# Side-chain choices in a minibinder for PilT

The target is the twitching motility protein PilT from Burkholderiales.

Target sequence: MTMILADTSVWVAHFRKSNPLFISLLTNDRILCHPLVLIELACGSPPSPRLRTISDVKRLQQATVATTEETLQFIEAHKLYESGCGAIDVSLLASTLLSENALIWTFDKHLESLASLLGISYNQQLH

Starting binder sequence: MNPFLYRVFRKLGKLVANRPKAKRIFDSKAREILRLIERGTPESDRKAARILVRLRKKVIAQLPAEE

The predicted pose of the binder on its target:
Amino acid sequence: MTMILADTSVWVAHFRKSNPLFISLLTNDRILCHPLVLIELACGSPPSPRLRTISDVKRLQQATVATTEETLQFIEAHKLYESGCGAIDVSLLASTLLSENALIWTFDKHLESLASLLGISYNQQLH
Amino acid sequence: MNPFLYRVFRKLGKLVANRPKAKRIFDSKAREILRLIERGTPESDRKAARILVRLRKKVIAQLPAEE
Repeated sequence: MTMILADTSVWVAHFRKSNPLFISLLTNDRILCHPLVLIELACGSPPSPRLRTISDVKRLQQATVATTEETLQFIEAHKLYESGCGAIDVSLLASTLLSENALIWTFDKHLESLASLLGISYNQQLH
Repeated sequence: MNPFLYRVFRKLGKLVANRPKAKRIFDSKAREILRLIERGTPESDRKAARILVRLRKKVIAQLPAEE
């Protein structure tokens, strides 16, 4: 079963305007929660009641999280330095590669292009 | 040894363990990938990373869509 790590942009877009594909993936237990995405959502304005929304996201199946050393080595092996990636972006890419049968879904064009180069981008147009 | 690449390699090996078609694809590159990771130079790691990206894509294409 292919699992989808949705980044913050996908979650925020869904909270603003419901996305039927995202609902289907949630309903079928196909969405992975990453701790850094959860933290980014908590820093923003999730739907009310705020703490219930955070708790519901936290209960989803969890992505595999790379250690700091693994993330540093991922950056070097894939030449991700000087790429415009932030720490959260590289962490999500690393976690997708380490999570069994996972792809990353993002609306950020730069992150999506890196995910495509790594062979892990979720292409919603194939639905 | 690059711990990230080794962990990806190990995870992929676990994914295919009980899937003969995917395991054959994984095994075709496994020794080369391990040799490159063990060498541990920046250049050998980058080559292992490229092979792993392609291998992971092929392996996943062999898995059932609704698994």

Every structure and every change in binding described here is a computed prediction rather than a measurement.

## Round 1: A49H, L63H and E67W

Could the binder substitutions A49H, L63H and E67W weaken the interaction with PilT? Yes, predicted binding falls sharply. In the starting binder, Ala49 in helix 3 rests against the target's Ala77 and His78, Leu63 meets the target's Asn101, and Glu67 pairs backbone to backbone with the target's Met1. The variant cannot be placed reliably on PilT. Histidine may be too bulky for the alanine's place, but any of the three changes could be responsible. We keep the starting design.

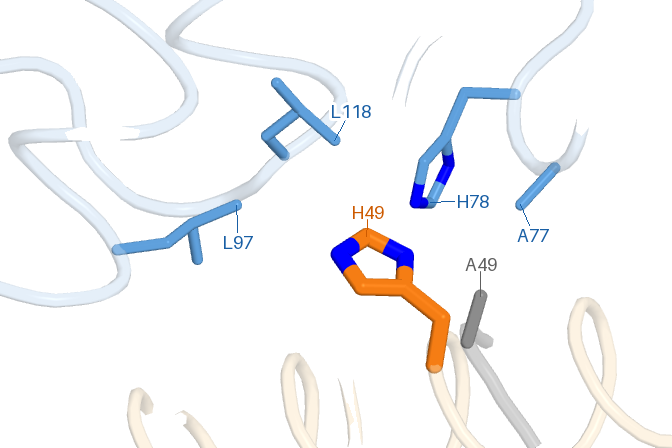
A49H near the target's Ala77, His78, Leu97 and Leu118, with the old side chain gray, the new one orange and target residues blue. Here and below, any dashes link polar atoms that lie close in one sampled model; some don't hold up in repeat predictions, and the text doesn't count them.

## Round 2: F4M and E67D

Would F4M and E67D help or hurt? They are predicted to hurt, so neither is kept. The binder's Phe4, in helix 1, nestles among the target's Glu70, Phe74, Ala94, Leu97 and Leu98, a mostly hydrophobic patch. The variant has no dependable bound structure. Flexible methionine may fill that patch less well than a flat ring, though the shorter acid at binder position 67 could also contribute.

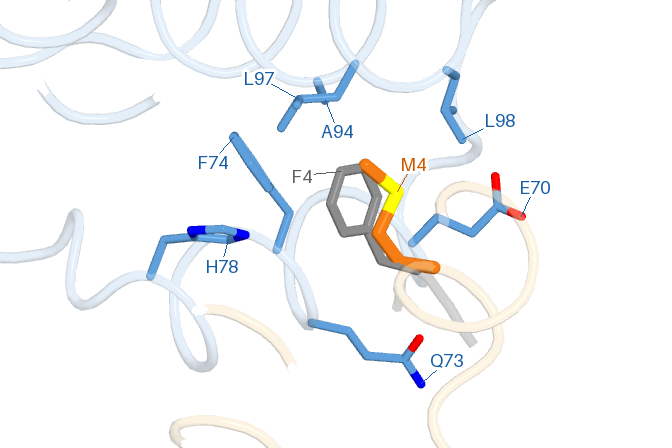
F4M among the target's Glu70, Phe74, Ala94, Leu97 and Leu98.

## Round 3: R56V

Can you tell how binding shifts, if at all, with R56V? The prediction shifts far downward. From helix 3, the binder's Arg56 lies against the target's Leu97 and hydrogen bonds to the backbone of its Thr96 and Ala102. With valine, the binder's placement becomes uncertain. Valine has neither arginine's reach nor its side-chain hydrogen-bond donors, which probably explains why this single substitution costs so much. The arginine stays.

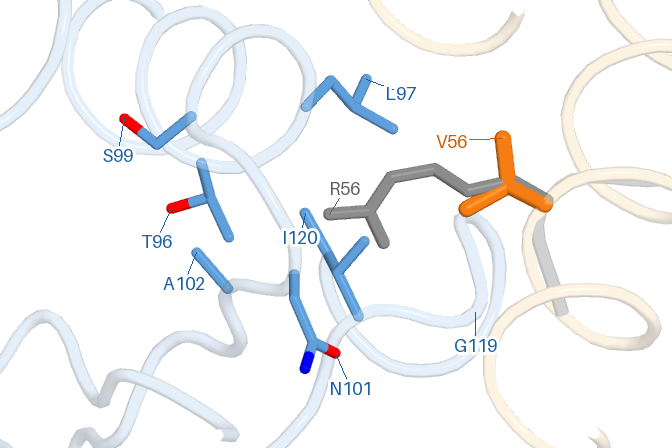
R56V, overlaid on the earlier design's pose, near the target's Thr96, Leu97, Ser99 and Ala102.

## Round 4: F4K, R7F and K11M

Do F4K, R7F and K11M improve recognition of the target? No, modelled recognition is much worse, and we discard them. Beforehand, the binder's Phe4 fills the hydrophobic patch, its Arg7 forms a salt bridge with the target's Glu70, and its Lys11 grazes the target's Thr64 and Leu98. Afterward, no convincing complex emerges. Putting a charge among nonpolar groups and removing a salt bridge are both plausible penalties, which this round cannot separate.

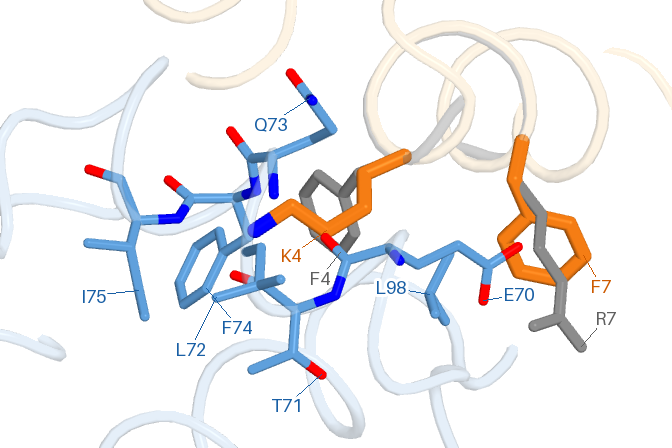
F4K and R7F, overlaid on the earlier design's pose, near the target's Glu70, Gln73, Phe74 and Leu98.

## Round 5: F4I

Could F4I alone weaken the interaction? Yes, the expected loss is large, so phenylalanine stays. The ring's contacts around the target's Phe74, Leu97 and Leu98 give way to a complex too uncertain to interpret. With binder position 4 now isolated, we see that hydrophobicity alone is insufficient. Isoleucine is smaller and branches close to the backbone, so it probably cannot reproduce the ring's fit.

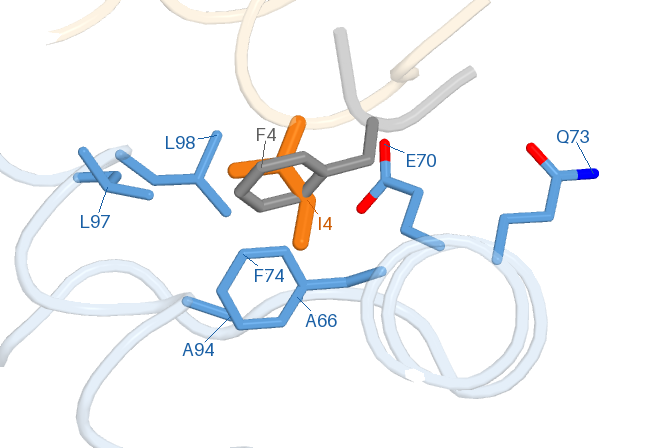
F4I beside the target's Glu70, Phe74, Ala94, Leu97 and Leu98.

## Round 6: P3Q and R46Q

Would P3Q and R46Q help or hurt? They help greatly in the prediction, and this variant becomes the best design so far. The binder's Arg46, in helix 3, holds a positive charge near the target's Lys79. Glutamine keeps the contacts with the target's Ala77 and Lys79 while presumably relieving that repulsion.

In helix 1, the binder's Pro3 leans on the target's Glu70 and Gln73. After the change, the backbones of the binder's Gln3 and Phe4 hydrogen bond to that Gln73, although the binder's Asn2 loses a bond to it. Replacing proline frees a backbone NH, which may permit the new arrangement. Either substitution, or both, could supply the gain.

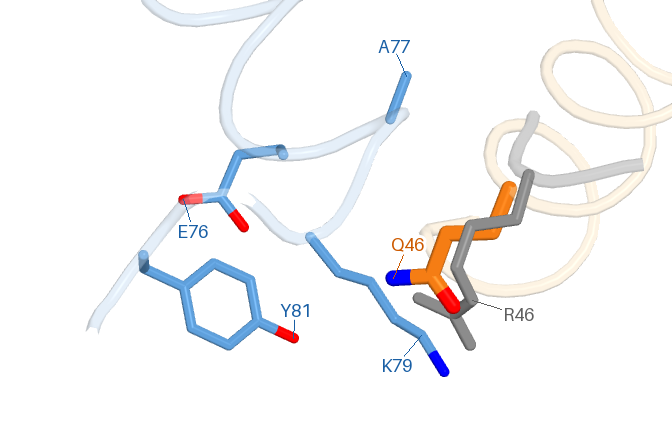
R46Q near the target's Glu76, Ala77, Lys79 and Tyr81.

## Round 7: D45Q, V53Y and E66G

How does binding shift, if at all, with D45Q, V53Y and E66G? Computed binding shifts downward, and we drop all three. The binder's Val53 touches the target's Leu118; tyrosine also reaches its Leu97 and hydrogen bonds to its His78. However, the binder's Leu5 and Gln46 lose their packing against the target's Ala77, so the larger ring may push neighbouring parts of the interface apart. Binder positions 45 and 66 have little target contact before or after, but could still contribute.

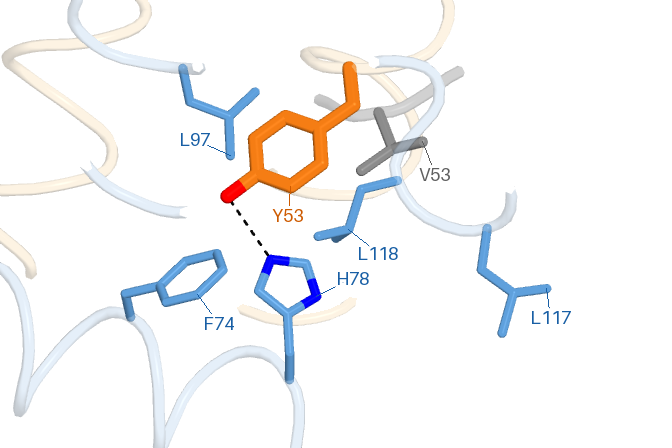
V53Y beside the target's Phe74, His78, Leu97 and Leu118.

## Round 8: A49D and E66I

Do A49D and E66I improve recognition? No, it is predicted to worsen greatly, and neither is retained. The binder's Ala49 sits against the target's Ala77 and His78, whereas its Glu66 only brushes the target's Met1. The variant yields no trustworthy binding arrangement. Aspartate is the likelier culprit, since it brings extra bulk and a water-loving charge to a spot occupied by a methyl group.

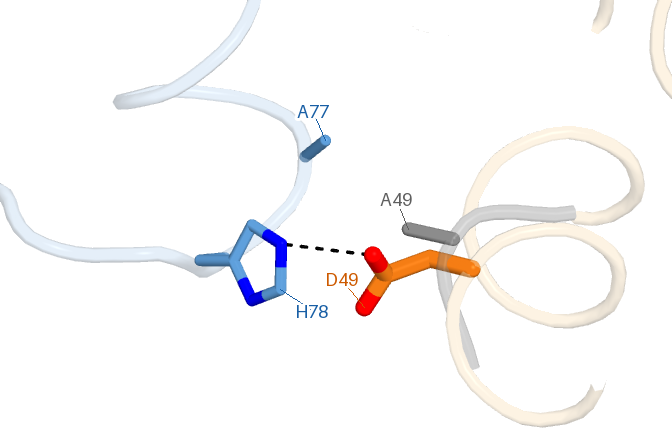
A49D next to the target's Ala77 and His78.

## Round 9: K11E and D45T

Could K11E and D45T weaken the interaction? Yes, the model predicts that they do, so we leave them behind. In the best design so far, Lys11 lies along the target's Leu98 and hydrogen bonds to its backbone. Glutamate hardly reaches that residue, and its carboxylate cannot donate a bond to a backbone carbonyl. That loss may outweigh the closer contact between the binder's new Thr45 and the target's Ala77.

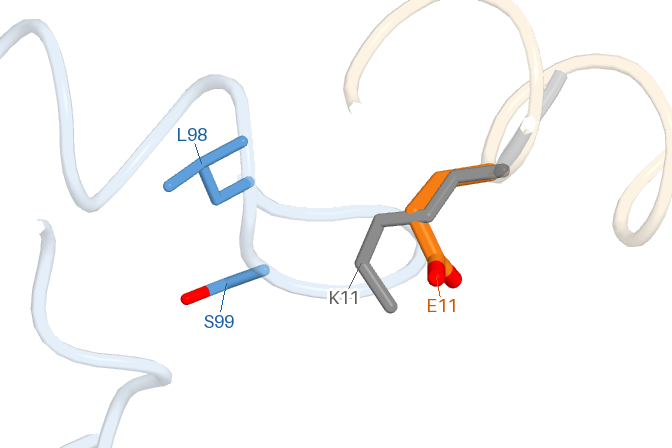
K11E near the target's Leu98 and Ser99.

## Round 10: V8W and V53W

Would V8W and V53W help or hurt? They hurt predicted binding, and both valines stay. The binder's Val8 skims the target's Leu97 and Leu98, while tryptophan there presses on its His78 and Leu97. At binder position 53, tryptophan keeps contact with the target's Leu118 and adds hydrogen bonds to the backbone of its Leu117 and Leu118. These added contacts do not explain the decline. Crowding is a possibility, as the binder's Lys11 loses its packing against the target's Leu98.

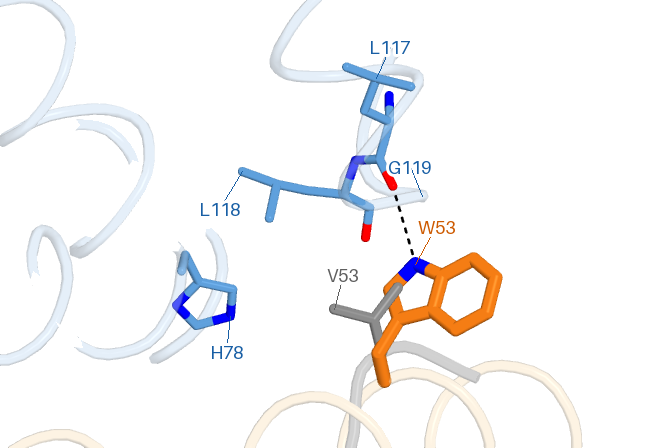
V53W beside the target's His78, Leu117, Leu118 and Gly119.

## Round 11: K57A

Which way does binding move, if at all, with K57A? It moves upward in the model, and K57A joins the best design so far. The binder's Lys57, in helix 3, makes only glancing contact with the target from Ser116 to Gly119; alanine just grazes that glycine. Elsewhere, the binder's Val8 settles against the target's Leu98, and its Leu15 against the target's Glu100 and Asn101. Trimming a long, charged side chain with no firm partner may let the binder seat better.

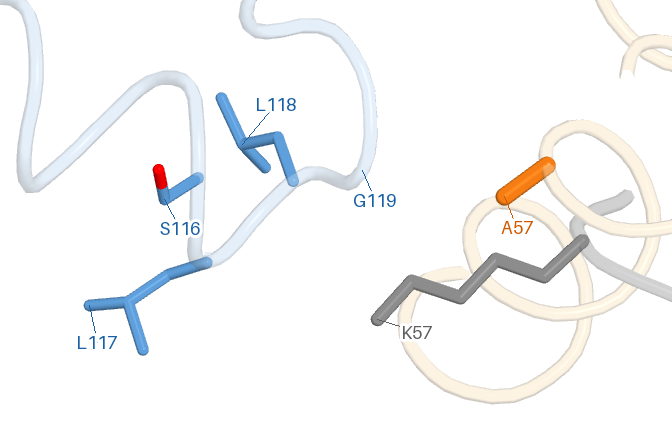
K57A near the target's Ser116, Leu117, Leu118 and Gly119.

## Round 12: S28A

Does S28A improve recognition? No, predicted recognition is about the same, so we do not adopt it here. Binder position 28 lies in helix 2, and neither serine nor alanine makes lasting contact with PilT. Alanine generally favors a helix, but that brings no evident benefit in this round.

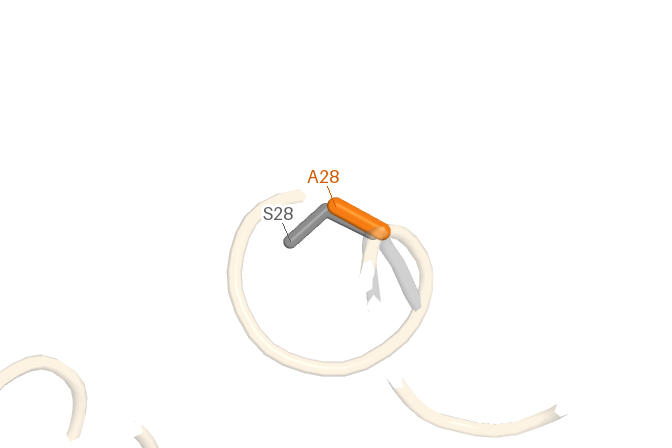
S28A, with no target residue close enough to be drawn.

## Round 13: F4N, D45E and L63Y

Could F4N, D45E and L63Y weaken the interaction? Yes, severely, according to the prediction, and none is kept. The binder's Phe4 occupies the hydrophobic patch, its Asp45 brushes the target's Ala77, and its Leu63 meets the target's Asn101. Their replacements cannot be positioned with confidence. Small, polar asparagine seems a poor match for the patch, consistent with round 5, though the other changes may add to the loss.

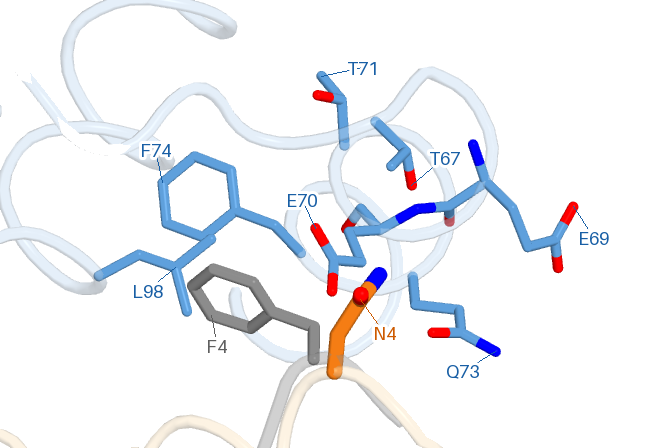
F4N, overlaid on the earlier design's pose, near the target's Glu70, Gln73, Phe74 and Leu98.

## Round 14: N2F, F4L and Q46M

Would N2F, F4L and Q46M help or hurt? They are expected to hurt badly, so we set them aside. Beforehand, the binder's Asn2 hydrogen bonds to the backbone of the target's Gln73, and its Gln46 rests on the target's Ala77 and Lys79. The variant has no reliable docked structure. Leucine may fail to replace the ring of the binder's Phe4, much as isoleucine does, but losing the two polar side chains could matter too.

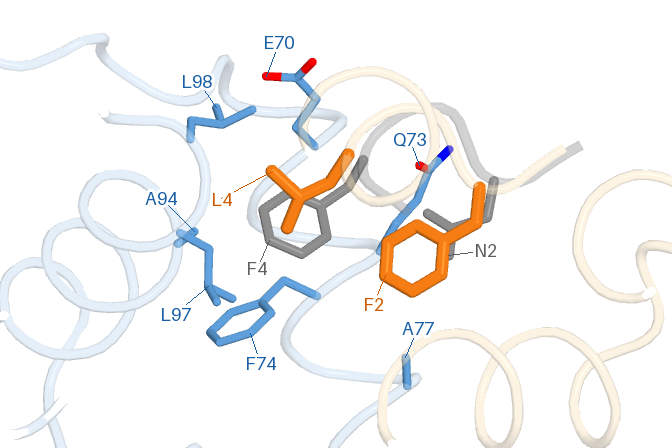
F4L and N2F near the target's Gln73, Phe74, Ala77, Leu97 and Leu98.

## Round 15: S28A, L55T and P64A

Can you say how binding shifts, if at all, with S28A, L55T and P64A? Predicted binding rises, and all three enter the best design so far. Binder positions 28 and 55 have no persistent target contact before or after, while position 64 gains a light touch on the target's Thr2. The binder's Ile60 now meets the target's Leu103, and its Glu67 rests against the target's Met1. Removing proline may let the end of helix 3 settle closer. S28A alone changes little, but neither of the others is tested separately.

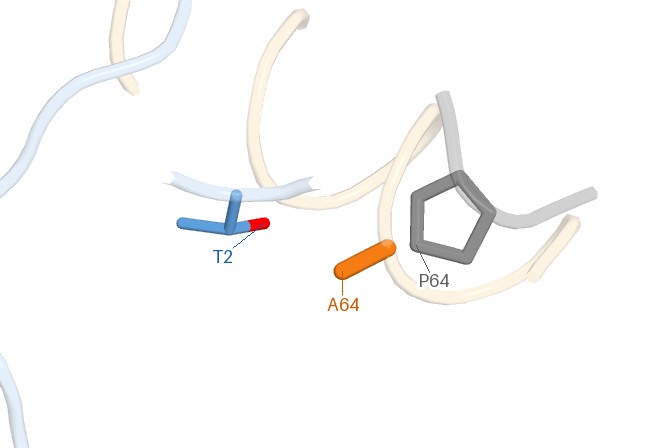
P64A near the target's Thr2.

## Round 16: D45N and I60V

Do D45N and I60V improve recognition? No, computed recognition is essentially unchanged, and neither is carried forward. Binder position 45 grazes the target's Ala77 either way. The binder's Ile60 touches the target's Asn101 and Leu103, while the shorter valine keeps only the latter. A new hydrogen bond between the binder's Glu67 and the target's Thr2 may offset that loss.

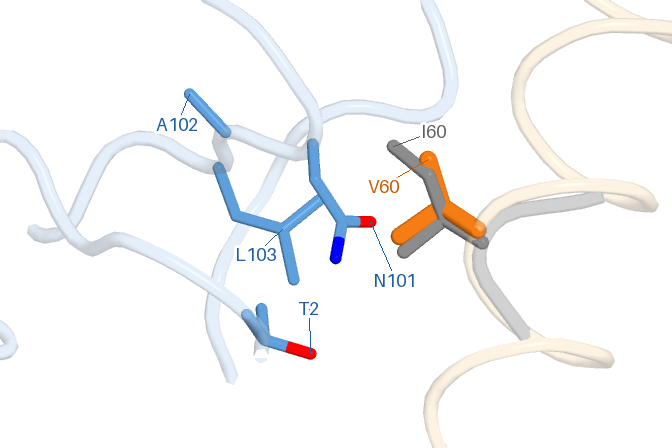
I60V near the target's Thr2, Asn101, Ala102 and Leu103.

## What does PilT want from a binder?

The best design overall comes from round 15. It carries P3Q, S28A, R46Q, L55T, K57A and P64A, and is predicted to bind far better than the start, with a confidently modelled interface.

Final binder sequence: MNQFLYRVFRKLGKLVANRPKAKRIFDAKAREILRLIERGTPESDQKAARILVRTRAKVIAQLAAEE

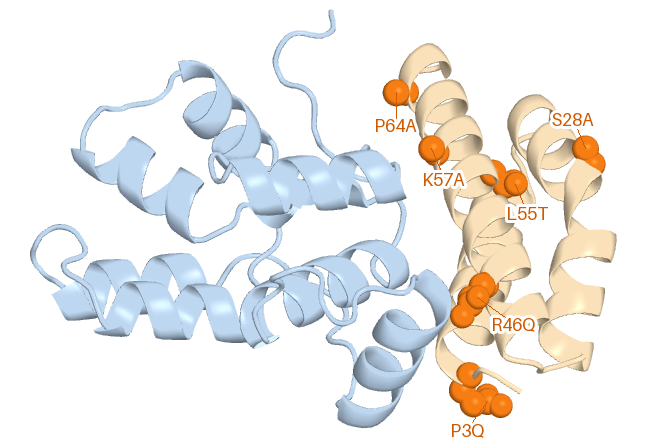
The whole final complex, with the target pale blue, the binder pale orange and side chains that differ from the start as orange spheres.

The predictions most clearly favor two binder residues, each tested alone. Phe4 supplies an aromatic ring for the patch around the target's Phe74, Ala94, Leu97 and Leu98. Arg56 supplies a long hydrogen-bond donor that, in the final design, reaches the backbone of the target's Thr96, Ser99 and Ala102. A single substitution also supports alanine over lysine at binder position 57.

The other preferences come from combined changes and are less certain. On the binder, they favor small side chains at 49 and 53, valine at 8, and neutral glutamine at 46 beside the target's Lys79. They also favor positive residues at 7 and 11, facing the target's Glu70 and Leu98 respectively, and helix ends free of proline at 3 and 64.

The predictions argue against replacing the binder's Phe4 or Arg56, placing like charges together, and adding bulk around the target's His78, where larger rings can make more contacts while modelled binding gets worse.